Our target is a protein from Hyphomonadaceae, annotated as an antibiotic biosynthesis monooxygenase. The site we are looking at combines helices, strands and the loops between them.

Here is the target sequence, which may be one domain of the protein: MIGVTAKLEIQDGKQEEFEAIAKELVAKVNANEEGCLMYQLFKTQNSKTSYVFMEQYNSIDAIITHGKTEYFQAAQQKLGGCLAGAPVIEMHDLIG

And here is our starting design, a three-helix minibinder of 63 residues: SEEEEEERRRRWENENLRKAREKLKRIEGADEEELREVIELIAFYSGPELIEILEEVEERLRQ

In silico complex, binder last:
């Protein structure tokens, strides 16, 4: 079991556009990816522009599959226009 | 400007893609922990170069 956090800073004024695209992606991941056990978007408390995707996969192959999906590729092209800084991505082992 | 912001994003993406390719060259075999680090560098991007890197990681895991 592999956890992934992707921390994102969004350009001020693009939060609605970002959230609309990201929520559609979340729905598609949860509907289509059996190897993805959790895929959710959070807005960081006390911030106007900080978000985090919290994800869990059953294997590294599931992460690779996620990255190759047509809907992830399409969403990322649109989401890239909303970013204010480089994403910070970390992988985590399940402990409990 | 939008053009300046997009160019800055492309620099981040290109730098991370470069780092991922360099790391893949240094990895010998199919060490999953090292291959995860490659994926971390590129996980939130898109495009044909990302797909190539993911496919190489996948191939190494099968060996």

Every structure and binding outcome we discuss is computed, and none is measured. Each round alters the working design, meaning the best one so far.

Round one is W12->A. In our computational screen, this change is predicted to weaken binding. The tryptophan, on the binder's first helix, lies against target loop residues G85 and A86, whereas alanine finds no lasting contact. Such small residues leave the backbone accessible, which probably suits a broad, flat ring. We keep W12.

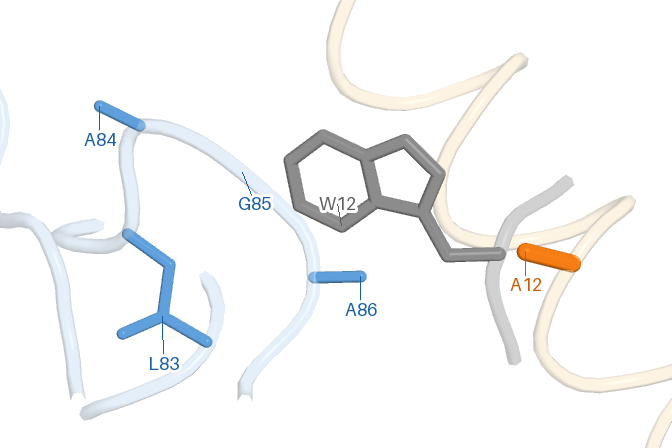
W12->A beside target L83, G85 and A86, with the old side chain in gray, the new one in orange and the target's residues in blue. Dashes in these pictures mark polar contacts in a single prediction; the description keeps to bonds found in a majority of the models.

Round two is R9->Y, and owing to it the modelled complex strengthens. On the first helix, arginine touches target G80 and hydrogen-bonds to its backbone. Tyrosine gives up that bond but rests against both G80 and L83, suggesting that covering this nonpolar patch is worth more. Y9 joins the working design.

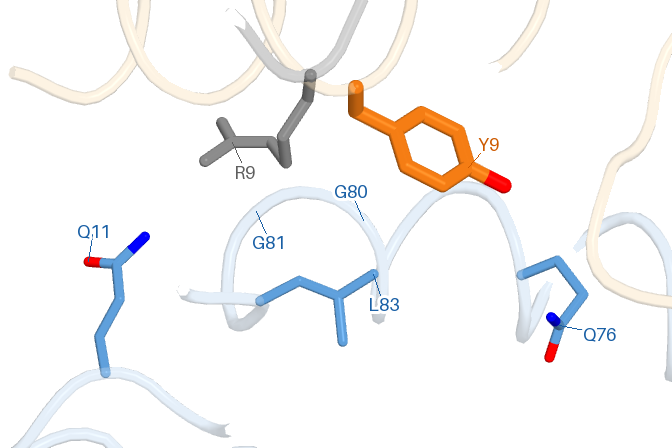
R9->Y near target G80, G81 and L83.

Round three is F44->D + E58->A. Versus the working design, it is predicted to bind far worse. In the binder's loop, aspartate keeps the backbone hydrogen bond to target Q76, but loses phenylalanine's contacts with target L8 and L83 and brings a charge into greasy surroundings. On the third helix, alanine gives up a salt bridge to target K68. Either change could be responsible.

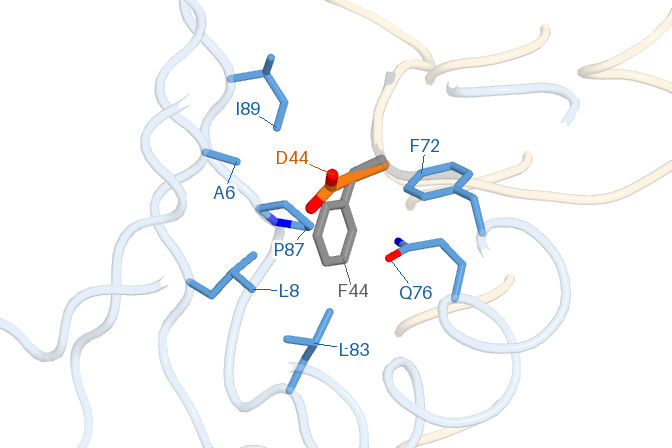
F44->D among target L8, Q76, L83, P87 and I89.

Round four is E5->A. All told, this variant is expected to bind the target more strongly. The first-helix glutamate has a hydrogen bond to target Q11 and a salt bridge to target K14; alanine trades both for contact with target G81. Perhaps those polar bonds do not repay the cost of stripping water from a charge. We carry A5 forward with Y9.

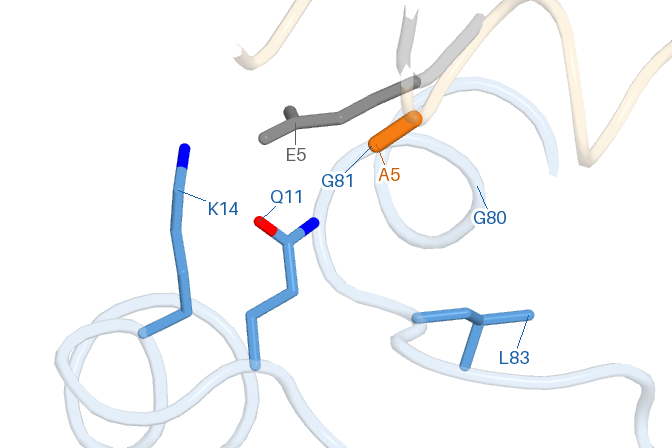
E5->A near target Q11, K14 and G81.

Round five is E55->W, which is predicted to weaken binding sharply. The glutamate on the binder's third helix pairs with target K68. Tryptophan still touches that lysine but cannot balance its charge, so the lost salt bridge is a likely cause.

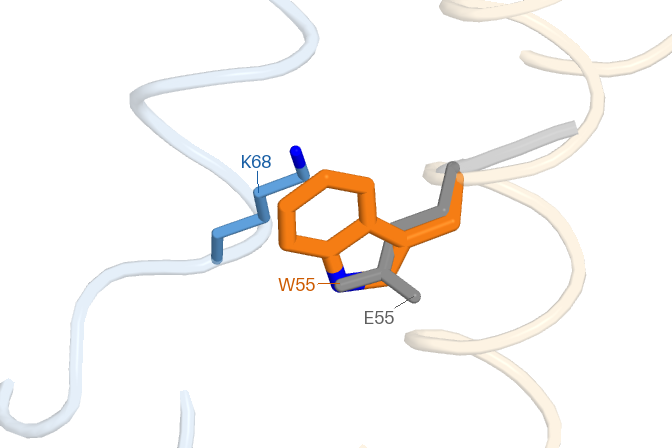
E55->W beside target K68.

Round six is F44->A, and with it the modelled complex weakens greatly. Phenylalanine reaches target L8, Q76, L83, P87 and I89, while alanine retains only P87. On the first helix, binder A5 also loses target G81, and binder R8 loses its hydrogen bond to the backbone of target L83. In this setting, removing the ring seems to disturb how the binder sits.

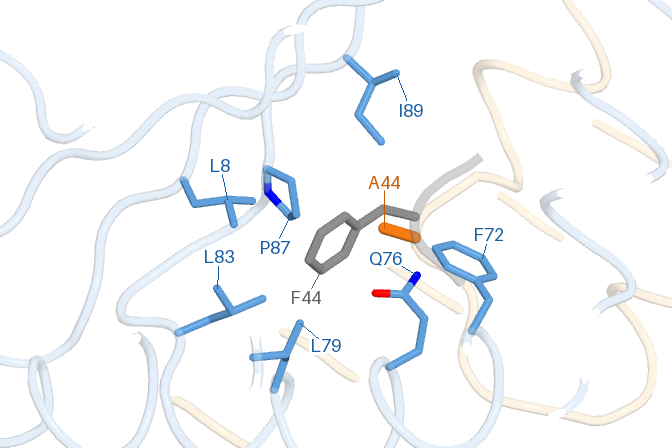
F44->A among target L8, Q76, L83, P87 and I89.

Round seven is R36->N + A43->W. Against the working design, its computed binding is far worse. On the second helix, asparagine loses arginine's salt bridge to target D93 and its contact with target I2. In the loop, tryptophan meets target I63, H66 and I89, where alanine only grazed the surface, yet binder A5 and R8 lose their holds again. Added bulk may shift the binder, though we cannot separate the changes.

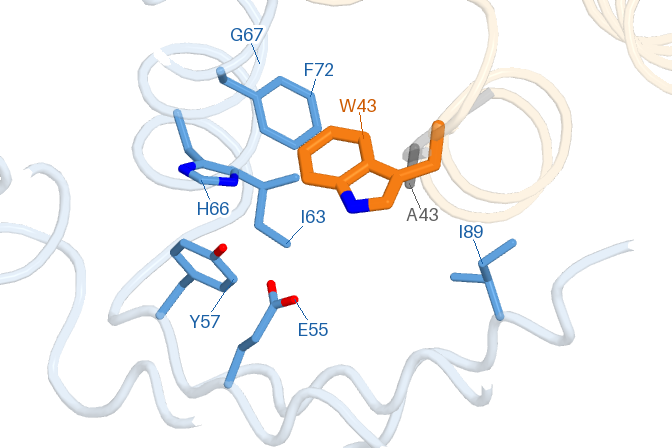
A43->W near target I63, H66, F72 and I89.

Round eight is R36->L + F44->S. Overall, this variant is predicted to bind more weakly. Leucine stays against target I2 and I60 but loses M91 and the bridge to D93, and serine only brushes the region phenylalanine occupied. The drop is smaller than with F44->A alone, for reasons the contacts do not reveal.

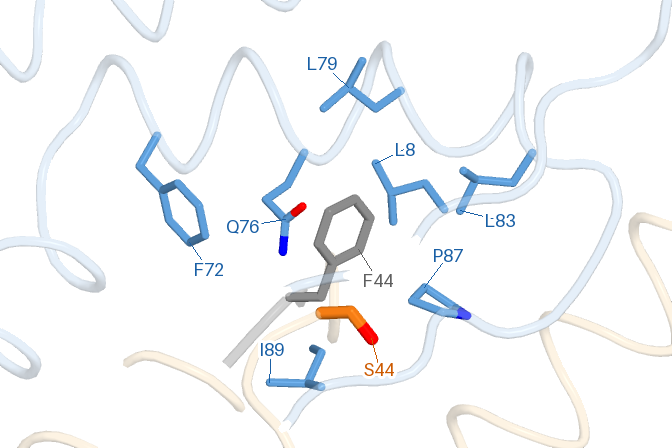
F44->S near target Q76, P87 and I89.

Round nine is F44->L, and our screen predicts much weaker binding. Leucine keeps target P87, I89 and the backbone bond to Q76, and picks up target A6, but no longer reaches L8 or L83. Being hydrophobic is apparently not enough to stand in for the ring.

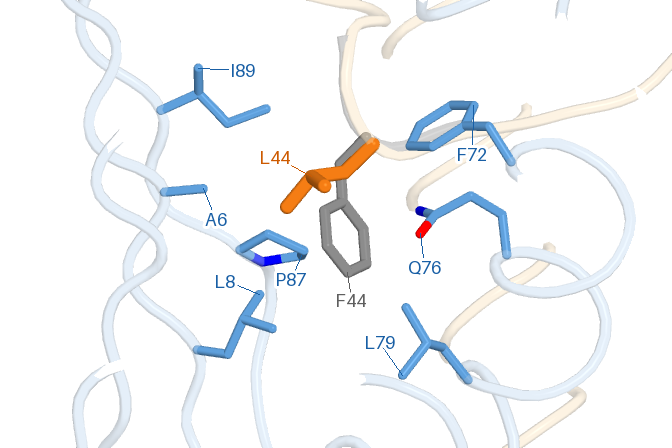
F44->L among target A6, L8, Q76, P87 and I89.

Round ten is I51->N + E58->V, and owing to this pair the modelled complex weakens. Both sit on the third helix. Asparagine exchanges isoleucine's packing against target K68 for a hydrogen bond to target Q73. Valine keeps target I64 and removes a negative charge near target D61, but forfeits the bridge to K68. A looser hold on that lysine plausibly explains the result.

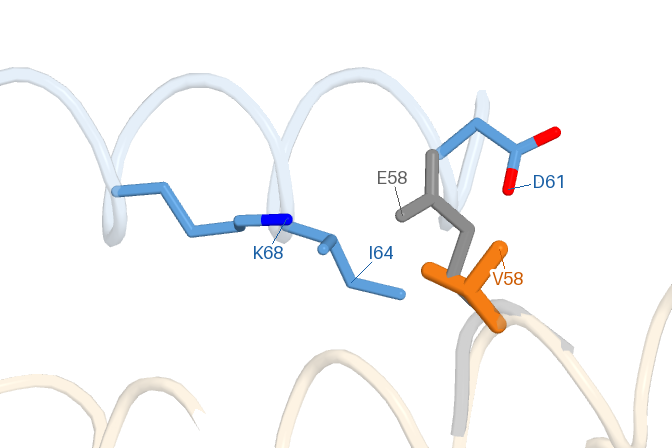
E58->V near target D61, I64 and K68.

Round eleven is R36->E. Versus the working design, it is expected to bind about equally well. Glutamate still lies against target I60 and M91, although it loses I2 and faces D93 with a like charge. That suggests this particular salt bridge contributes little. With no gain, we keep R36.

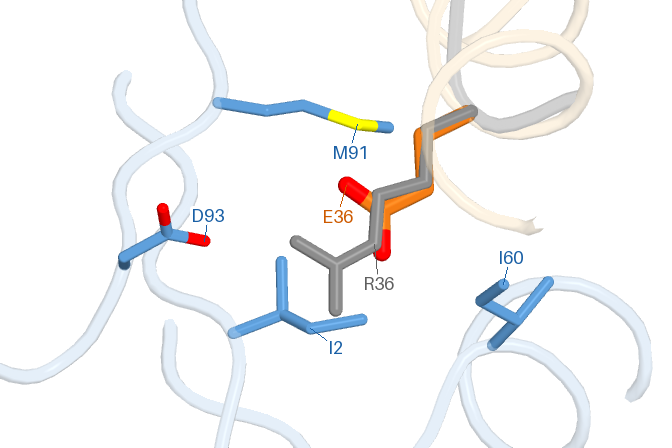
R36->E near target I2, I60, M91 and D93.

Round twelve is G47->P + E49->L. All told, the variant is predicted to bind far more weakly. Beforehand, the loop glycine makes a backbone hydrogen bond to target Q73, and the third-helix glutamate has no stable contact. Afterward, the binder cannot be placed reliably, so we have no new contacts to read. Proline restricts the backbone and lacks an amide hydrogen, which might upset the loop, but that is conjecture.

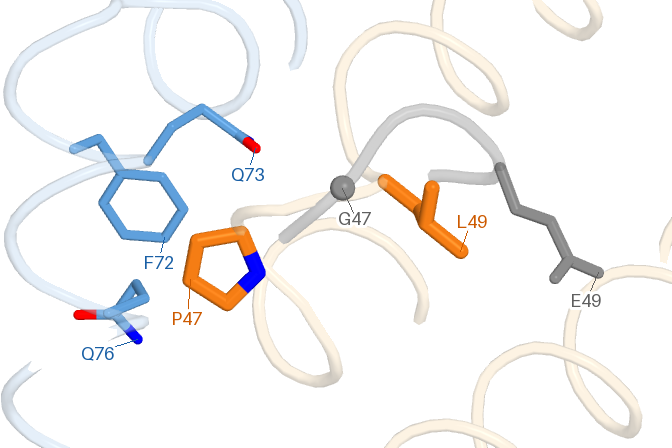
G47->P + E49->L laid onto the earlier design's pose, near target F72, Q73 and Q76.

Round thirteen is E6->V, which is computed to weaken binding greatly. This first-helix position only skims target G81 as glutamate, and G80 and G81 as valine. Neighbouring binder residues A5 and R8 lose their contacts, hinting at a shifted helix, but the direct contacts do not explain so large an effect.

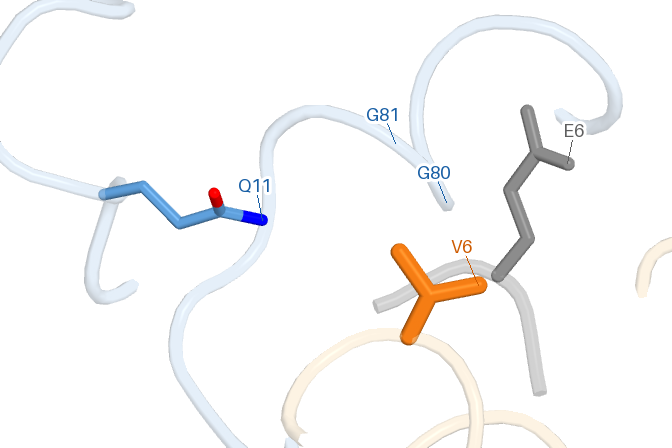
E6->V near target Q11, G80 and G81.

Round fourteen is Y45->F, and with it the predicted complex becomes much weaker. Either ring, in the binder's loop, makes only glancing contact with target F72, Q73 and Q76. Removing the hydroxyl costs a light touch on target P87, and the first helix rearranges its contacts. Why the penalty is so large remains unclear.

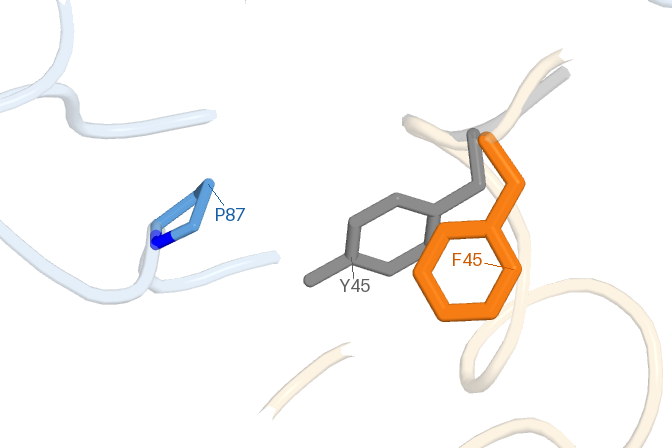
Y45->F beside target P87.

Round fifteen is Y9->L. Compared with the working design, it is predicted to bind far worse. Leucine keeps target L83 but loses G80. Recall that arginine here reached G80; tyrosine's advantage may be that it spans both.

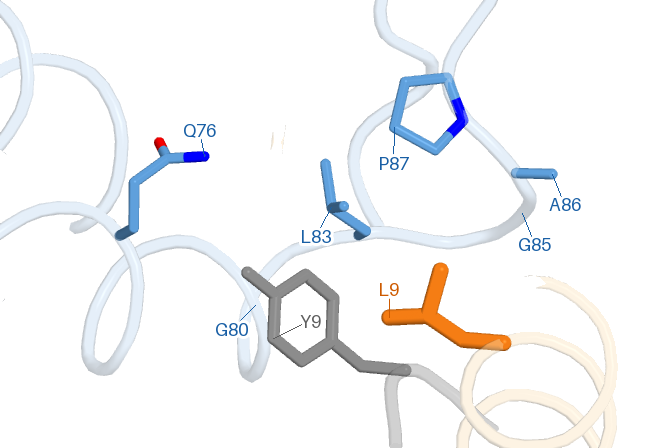
Y9->L near target G80, L83 and P87.

Round sixteen is L35->M + F44->A. Taken together, these changes are expected to make binding stronger. On the second helix, methionine just reaches target I60, where leucine had no steady contact. A44 loses the ring's contacts with target L8 and L83, but keeps P87, I89 and the backbone bond to Q76. Binder I39 and A43 settle against target I60 and I89, respectively.

Compare round six, where the same alanine fared far worse. The only difference is M35, and this time binder A5 and R8 keep their contacts. Methionine may help the binder seat itself with the smaller side chain, though we never see its effect alone. Both changes go forward.

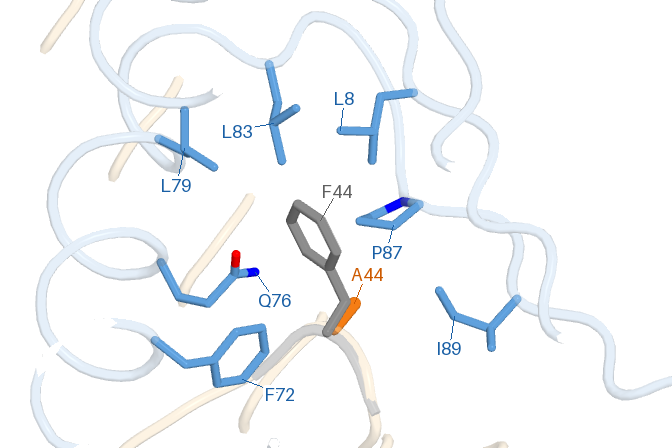
F44->A, made alongside L35->M, among target L8, Q76, L83, P87 and I89.

Round seventeen is E15->V. In our screen, it is predicted to leave binding essentially unchanged. Neither side chain at this first-helix position steadily touches the target, which fits that result. We keep E15.

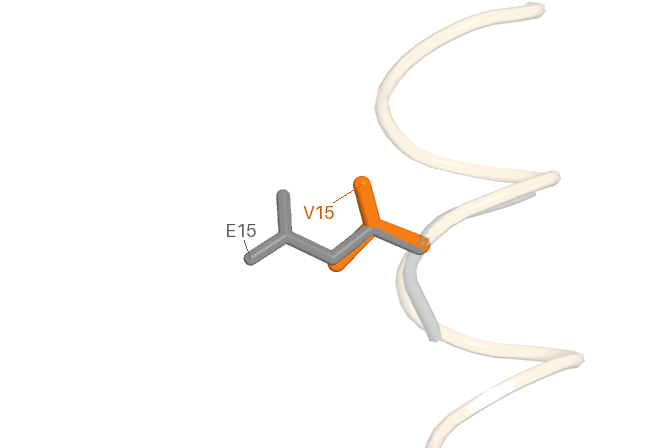
E15->V, with no target residue close enough to be drawn.

Our best design therefore comes from round sixteen and carries E5->A + R9->Y + L35->M + F44->A. It is predicted to bind far better than the start, with a confidently modelled interface.

Here is its sequence: SEEEAEERYRRWENENLRKAREKLKRIEGADEEEMREVIELIAAYSGPELIEILEEVEERLRQ

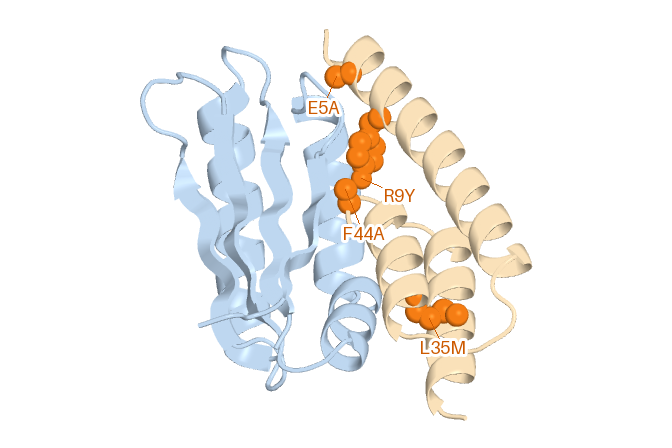
The whole final complex, with the target in pale blue, the binder in pale orange and side chains that differ from the start as orange spheres.

So what does this target want? Along its stretch from G80 to P87, the predictions favor a small alanine at binder position 5 and aromatic rings at 9 and 12. At target I60, I64 and M91, the modelled interface rests on nonpolar packing from binder I39, L54 and L61, though none of these is varied. Around target K68, the predictions favor keeping binder E55, and probably I51 and E58, while binder position 36 tolerates either charge.

In the binder's loop, they favor backbone hydrogen bonds to target Q73 and Q76, with either phenylalanine at 44 or, better, alanine there paired with M35. They argue against shrinking binder F44 on its own, removing the hydroxyl of Y45 or putting valine at 6. Tryptophan at binder position 43 and proline at 47 also look worth avoiding, though we only see each alongside another change.